# A minibinder for cobalamin biosynthesis protein CbiX

The target is the bacterial cobalamin biosynthesis protein CbiX.

Target sequence: MKEHNKSQTVKANILLAHGSKDPRWRKPFETLLEKIENNSPKKIFRLCYLELCSPSLSETVNNLTDNNSKISTIIIHPIFLSAGVHFNEDIQTMVYDLQSIYPHLKFKINDVVGNNSIVSEAIIKVVTS

Starting binder: PLSEALKLAMFETAQEIMRERPGADMEDVFAEVLRRLGLGEFSQEQWYEVGKFYKAEFARRRQ

The predicted pose of the binder on its target:
Amino acid sequence: MKEHNKSQTVKANILLAHGSKDPRWRKPFETLLEKIENNSPKKIFRLCYLELCSPSLSETVNNLTDNNSKISTIIIHPIFLSAGVHFNEDIQTMVYDLQSIYPHLKFKINDVVGNNSIVSEAIIKVVTS
Amino acid sequence: PLSEALKLAMFETAQEIMRERPGADMEDVFAEVLRRLGLGEFSQEQWYEVGKFYKAEFARRRQ
């Protein structure tokens, strides 16, 4: 009998964007998701919004777990240029609440993408070209 | 498979601990649930079964 202790765990990546009441707000993020999925077709990606439009983080996590997947780890990627202390606390509060509902899931909250040097380098190239 | 009675006891125990320790790390809450009920470590599959029960129980109580 072979032991498969880790081969049964699956990660899902959630892009968390700021929402808007303007329905056109979603299009650039949806396009980004398509490009990400094309770049990494074997990984699981989802897009959700912090507020003001659907889907929410809670809805997204629920849908992931409902599909009887082997998902055990949720990685949250906040798609923001910057975040203050209160914003980070809001995300952590949301995740704390989700952890209380989904004891089988482990959550990792990555730093906002704007703090990544690759993103900073891209912005520099755009504005100095 | 875990019995329904055990899963309900775990749910209620977790709620009690959360009231006692507002804001506690949820990994610590669930570890304390196992300790209070005299249970050993749970596998990923057992925690998944517990999570399905919790989701259903939360939905029932929102009625």

Every structure and binding outcome here is a computed prediction, not a measurement.

## The binder's second and third helices

Q: How would binding shift if the starting binder took on A24G/M26R?

A: It would likely weaken. The replacements remove a methyl group from a loop and put a positive charge on helix 2. Neither design can be placed reliably on the target, so contacts cannot explain the difference. The starting binder remains the parent, the best design so far, on which the next trial is built.

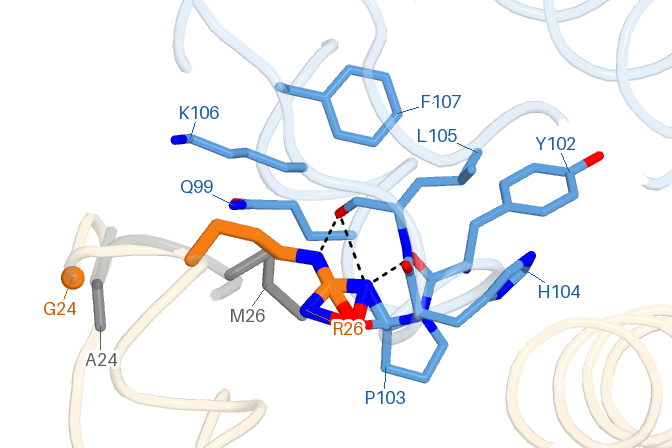
A24G/M26R, with the old binder laid onto the new pose near target Q99, Y102, P103 and H104; old side chains are gray, new ones orange and target residues blue. Here and below, any dashes link polar atoms that lie close in one sampled model; only those that persist from model to model count as bonds in the text.

Q: Does the Q44H variant retain, exceed or fall short of the parent's binding?

A: It is predicted to exceed it by far, and becomes the parent. The binder now settles into a defined position. H44, on helix 3, rests against target T9, S72 and H104 and hydrogen-bonds to the backbone of target S69. Histidine may suit this spot because it combines hydrogen bonding with a flat, rigid surface that glutamine lacks.

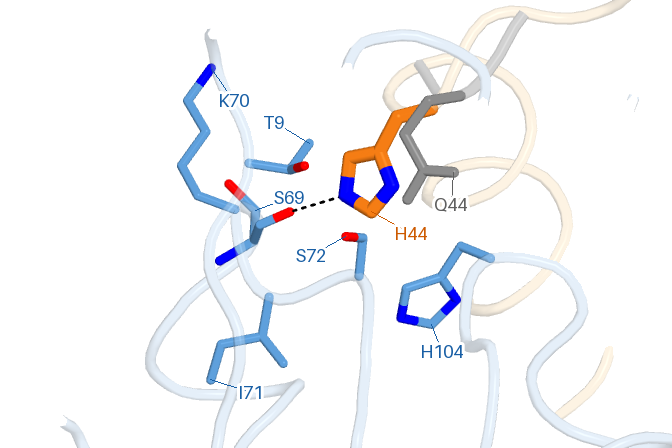
Q44H beside target T9, S69, S72 and H104.

Q: In which direction does K55V move affinity?

A: Sharply downward, according to the prediction. On helix 3, K55 forms a salt bridge with target D66, hydrogen-bonds to target N62 and lies along target I101 and Y102. With valine, no dependable binding position emerges. The site appears to use both lysine's long hydrocarbon stem and its charged tip.

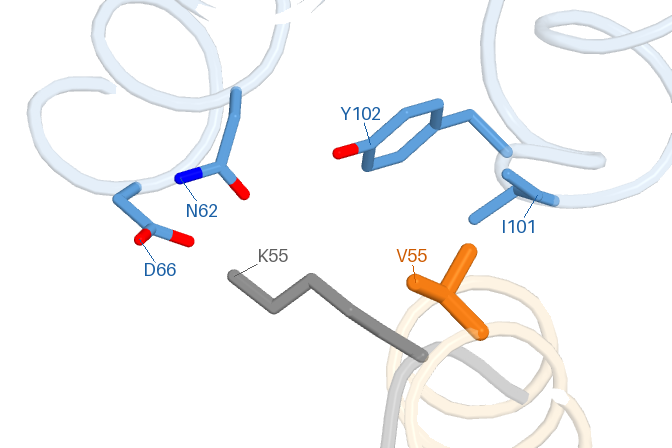
K55V laid onto the parent's pose, with target N62, D66, I101 and Y102.

Q: Does F30Y/F58G do anything to binding at all?

A: Yes, it weakens predicted binding. On helix 2, Y30 keeps phenylalanine's contact with target P103 and trades packing against target S100 for hydrogen bonds to the backbone of target Q99 and S100. On helix 3, G58 loses the contact with target I101, while binder Y54 gains one with target P103. Losing a ring and loosening the helix with glycine may outweigh the gains, but the replacements are not tested separately.

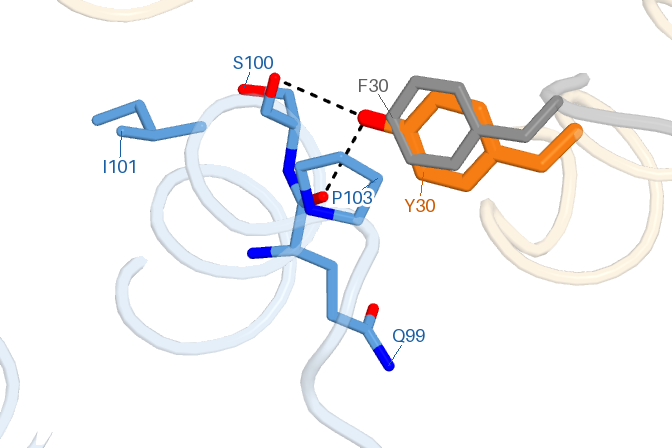
F30Y beside target Q99, S100, I101 and P103.

Q: Does E41W/Y48T weaken or strengthen binding?

A: It is expected to weaken it greatly, and the binder's placement becomes uncertain. In the parent, loop residue E41 has no lasting target contact, whereas Y48 on helix 3 hydrogen-bonds to the backbone of target T65 and leans on target S69 and H104. Threonine's short reach is a plausible cause, though the bulky tryptophan could contribute.

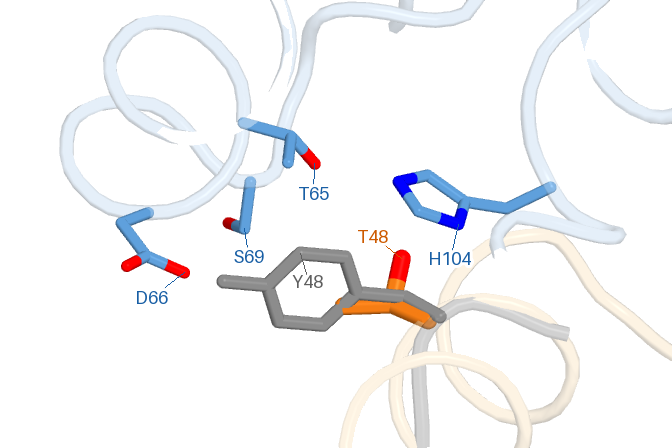
Y48T laid onto the parent's pose, with target T65, D66, S69 and H104.

## The binder's first loop and the helices beyond it

Q: How would binding change with G23S?

A: It would probably weaken a great deal. In the loop before helix 2, G23 only grazes target Y96, and serine makes no consistent contact. So small a change in contacts does not explain so large a loss.

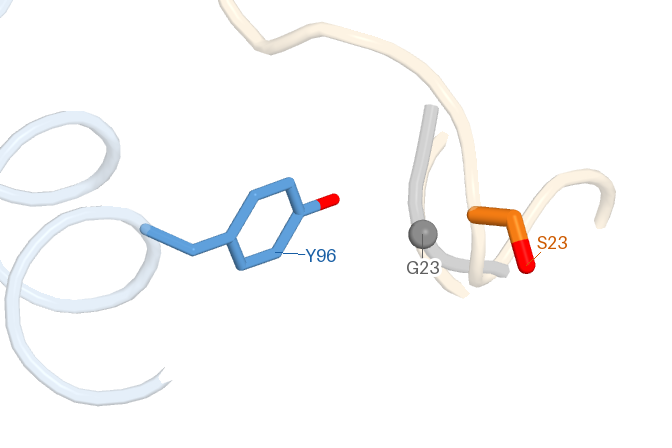
G23S near target Y96.

Q: Does E27K match, surpass or trail the parent?

A: It trails far behind in predicted binding, with no clear docking position. E27, on helix 2, sits just within reach of target K106. Reversing its charge may turn a mild attraction into repulsion between lysines.

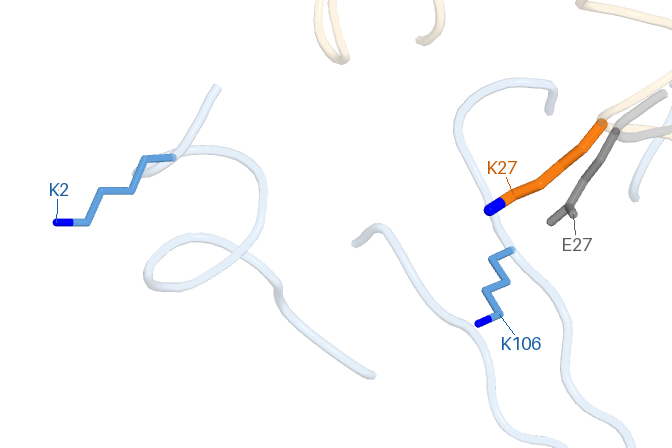
E27K with target K2 and K106.

Q: Which way does K55N shift affinity?

A: Downward; affinity likely drops steeply, and the modelled complex becomes unreliable. Asparagine can hydrogen-bond, but it cannot form the salt bridge to target D66 and has little stem to lay against target I101 and Y102. Together with the valine result, this suggests that binder position 55 needs length, positive charge or both.

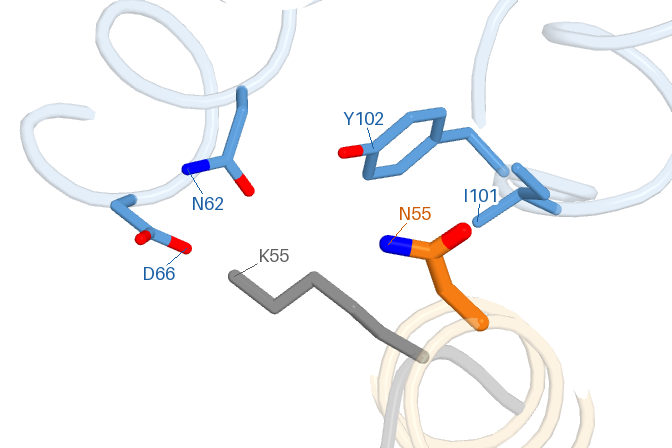
K55N laid onto the parent's pose, with target N62, D66, I101 and Y102.

Q: Does M26N/H44T have any effect on binding?

A: Yes, computed binding is much weaker, and the binder has no settled position. The parent's M26 nestles against target Y96, Q99 and S100, while its H44 engages target T9, S69, S72 and H104. Both become smaller polar residues that probably cover less surface, and the loss cannot be assigned to either alone.

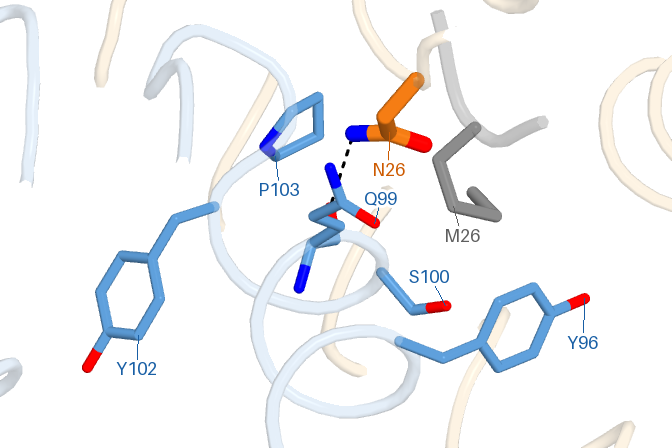
M26N with target Y96, Q99, S100, Y102 and P103.

Q: Does M26T strengthen or weaken binding?

A: It weakens it severely in the prediction. Threonine still meets target Y96, Q99 and S100, and the backbone of binder A24 even gains a hydrogen bond to target Y96, so the contacts alone do not account for the result. Long, flexible methionine may fit this surface more closely, and it generally suits a helix better than branched threonine.

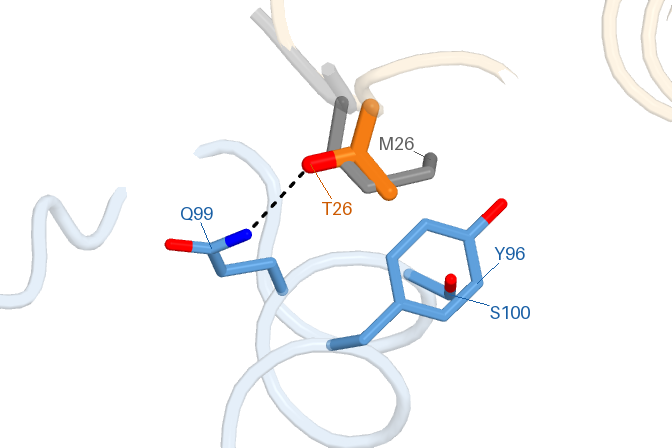
M26T beside target Y96, Q99 and S100.

Q: How would binding respond to A24G alone?

A: It would likely weaken. Alanine and glycine both just brush target Y96, so contacts offer no explanation. Glycine may make the loop more mobile and costlier to hold in place.

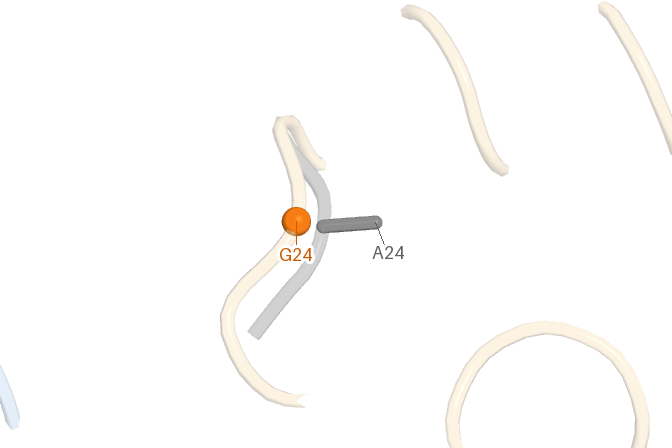
A24G, with no target residue close enough to be drawn.

## Binder helix 1 and the start of helix 3

Q: Does the A14Q variant retain, exceed or fall short of the parent's binding?

A: It exceeds it by a wide predicted margin, so A14Q joins Q44H in the parent. On helix 1, alanine has no regular contact with the target, but the longer glutamine hydrogen-bonds to the backbone of target S100. Elsewhere, binder A24 gains a backbone hydrogen bond to target Y96, binder Y54 settles against target I101 and P103, and binder F30 leaves target S100. The benefit may come from both the new bond and these adjustments.

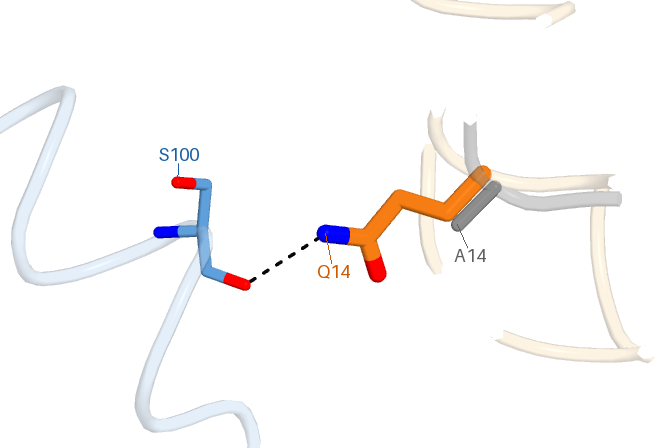
A14Q beside target S100.

Q: In which direction does W47K move affinity?

A: Downward; a large drop is expected. W47, on helix 3, covers target P103 and H104, and the lysine variant finds no convincing position. A broad aromatic face probably suits these proline and histidine rings better than a thin, charged chain does.

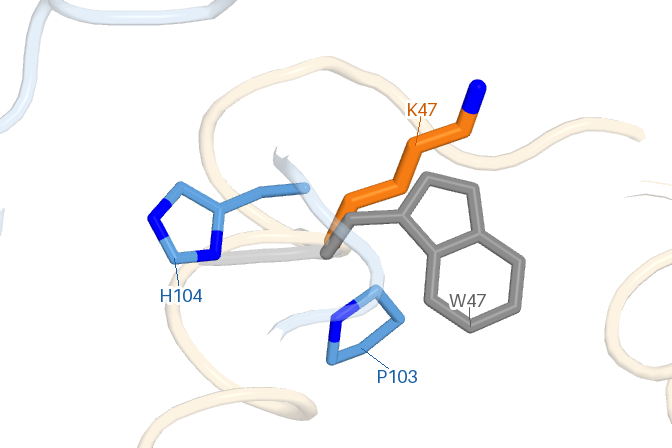
W47K laid onto the parent's pose, with target P103 and H104.

Q: Does Y48L make any difference to binding?

A: Yes, it greatly weakens modelled binding. Leucine keeps neither the hydrogen bond to the backbone of target T65 nor the packing against target S69 and H104. The binder shifts, and its M18 loses contact with target Y96. Hydrophobicity alone seems insufficient here, where tyrosine offers a ring with a hydroxyl at its far end.

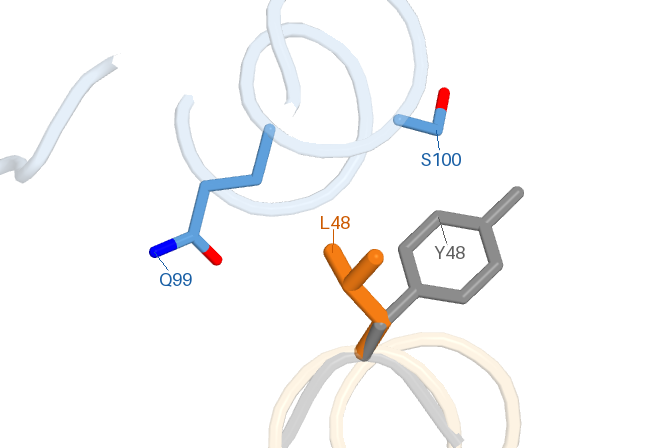
Y48L, with the old binder laid onto the new pose near target Q99 and S100.

Q: Does E45D weaken or strengthen binding?

A: Neither; predicted binding holds about steady, and the parent keeps E45. This helix 3 glutamate has no stable target partner, and aspartate only skims target K70. Shortening a peripheral side chain while keeping its charge appears to matter little.

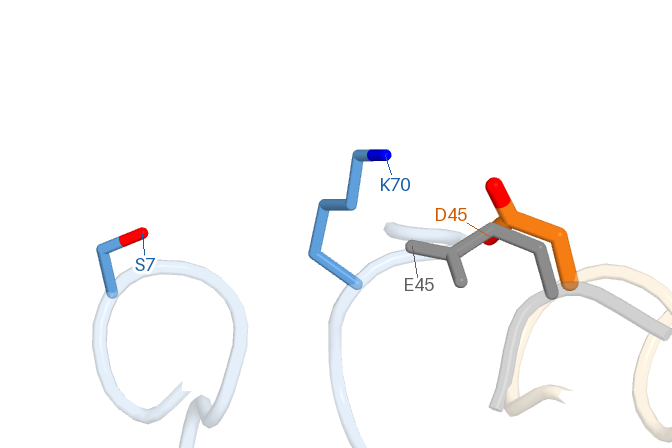
E45D near target S7 and K70.

## The target surface from Y96 to H104

Q: How would binding shift if the binder took on G23Y?

A: It would probably stay about the same, so the parent keeps G23. Tyrosine turns a glancing contact with target Y96 into packing and a backbone hydrogen bond, without evident benefit. Glycine is thus not the only residue tolerated here, and the loss with serine remains unexplained.

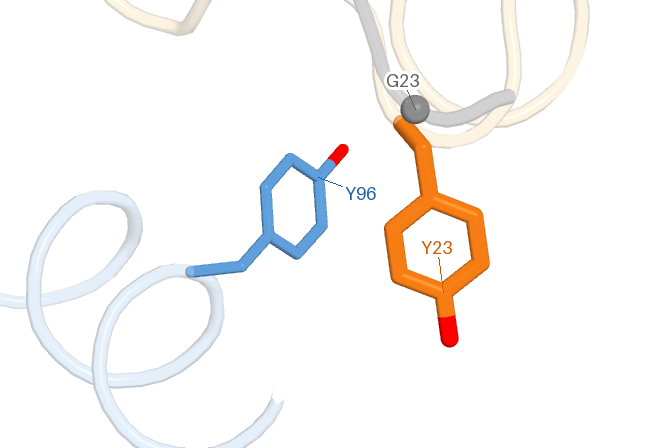
G23Y beside target Y96.

Q: Does M18L match, surpass or trail the parent?

A: It roughly matches it in computed binding and is not carried forward. M18, on helix 1, lies against target Y96 and S100, whereas leucine scarcely reaches target Y96. That packing may contribute little, at least when another hydrophobic residue takes methionine's place.

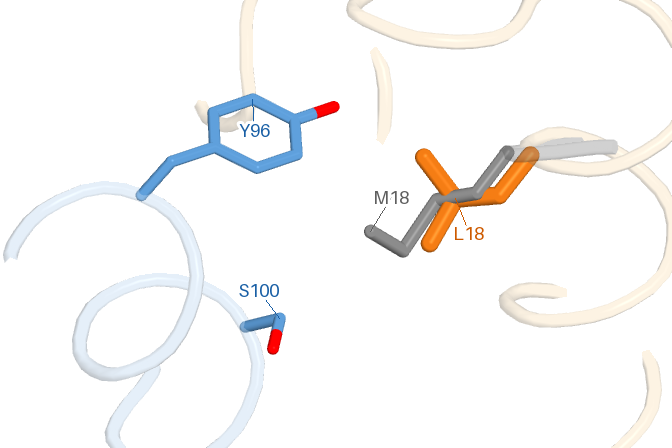
M18L near target Y96 and S100.

Q: Which way does G51A/F58Y shift affinity?

A: Upward; affinity likely rises, and both helix 3 replacements are kept. G51 has only faint contact with target I101 and P103, while alanine tucks against target Y102, P103 and H104. Y58 preserves phenylalanine's contact with target I101 and adds target S100. Alanine may fill a small gap and steady the helix while tyrosine extends the contact surface, but neither can be credited alone.

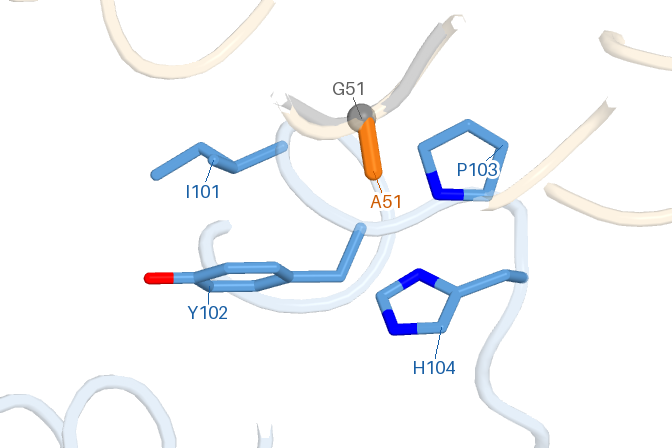
G51A beside target I101, Y102, P103 and H104.

## The whole interface

The best design overall carries A14Q/Q44H/G51A/F58Y. It has a confidently modelled interface and is predicted to bind far better than the starting binder.

Final binder: PLSEALKLAMFETQQEIMRERPGADMEDVFAEVLRRLGLGEFSHEQWYEVAKFYKAEYARRRQ

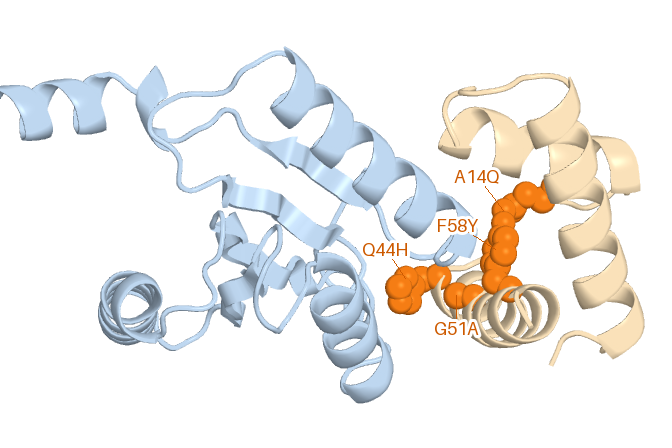
The final complex, with the target pale blue, the binder pale orange and side chains that differ from the start as orange spheres.

The predictions favor a binder that covers the target from Y96 to H104 and reaches the neighboring stretch from N62 to S72. Binder helix 3 carries much of this interface. It does best with rings that can hydrogen-bond to the target backbone at H44 and Y48, a broad aromatic at W47, and a long, positive side chain at K55 facing target D66. Binder V50 and Y54 add packing around target P103, and a small A51 and aromatic Y58 are favored as a pair.

On the binder's other helices, the predictions favor a glutamine at position 14 that reaches the backbone of target S100, a flexible methionine at 26 and glutamate over lysine at 27, with F30 resting on target P103. In the binder's first loop, they favor alanine over glycine at 24, and glycine or tyrosine over serine at 23.

The predictions argue against shortening binder M26, Y48 or K55, or giving up the ring of W47. They also caution against judging by contacts alone, since a variant can gain a hydrogen bond and still fare no better, or much worse.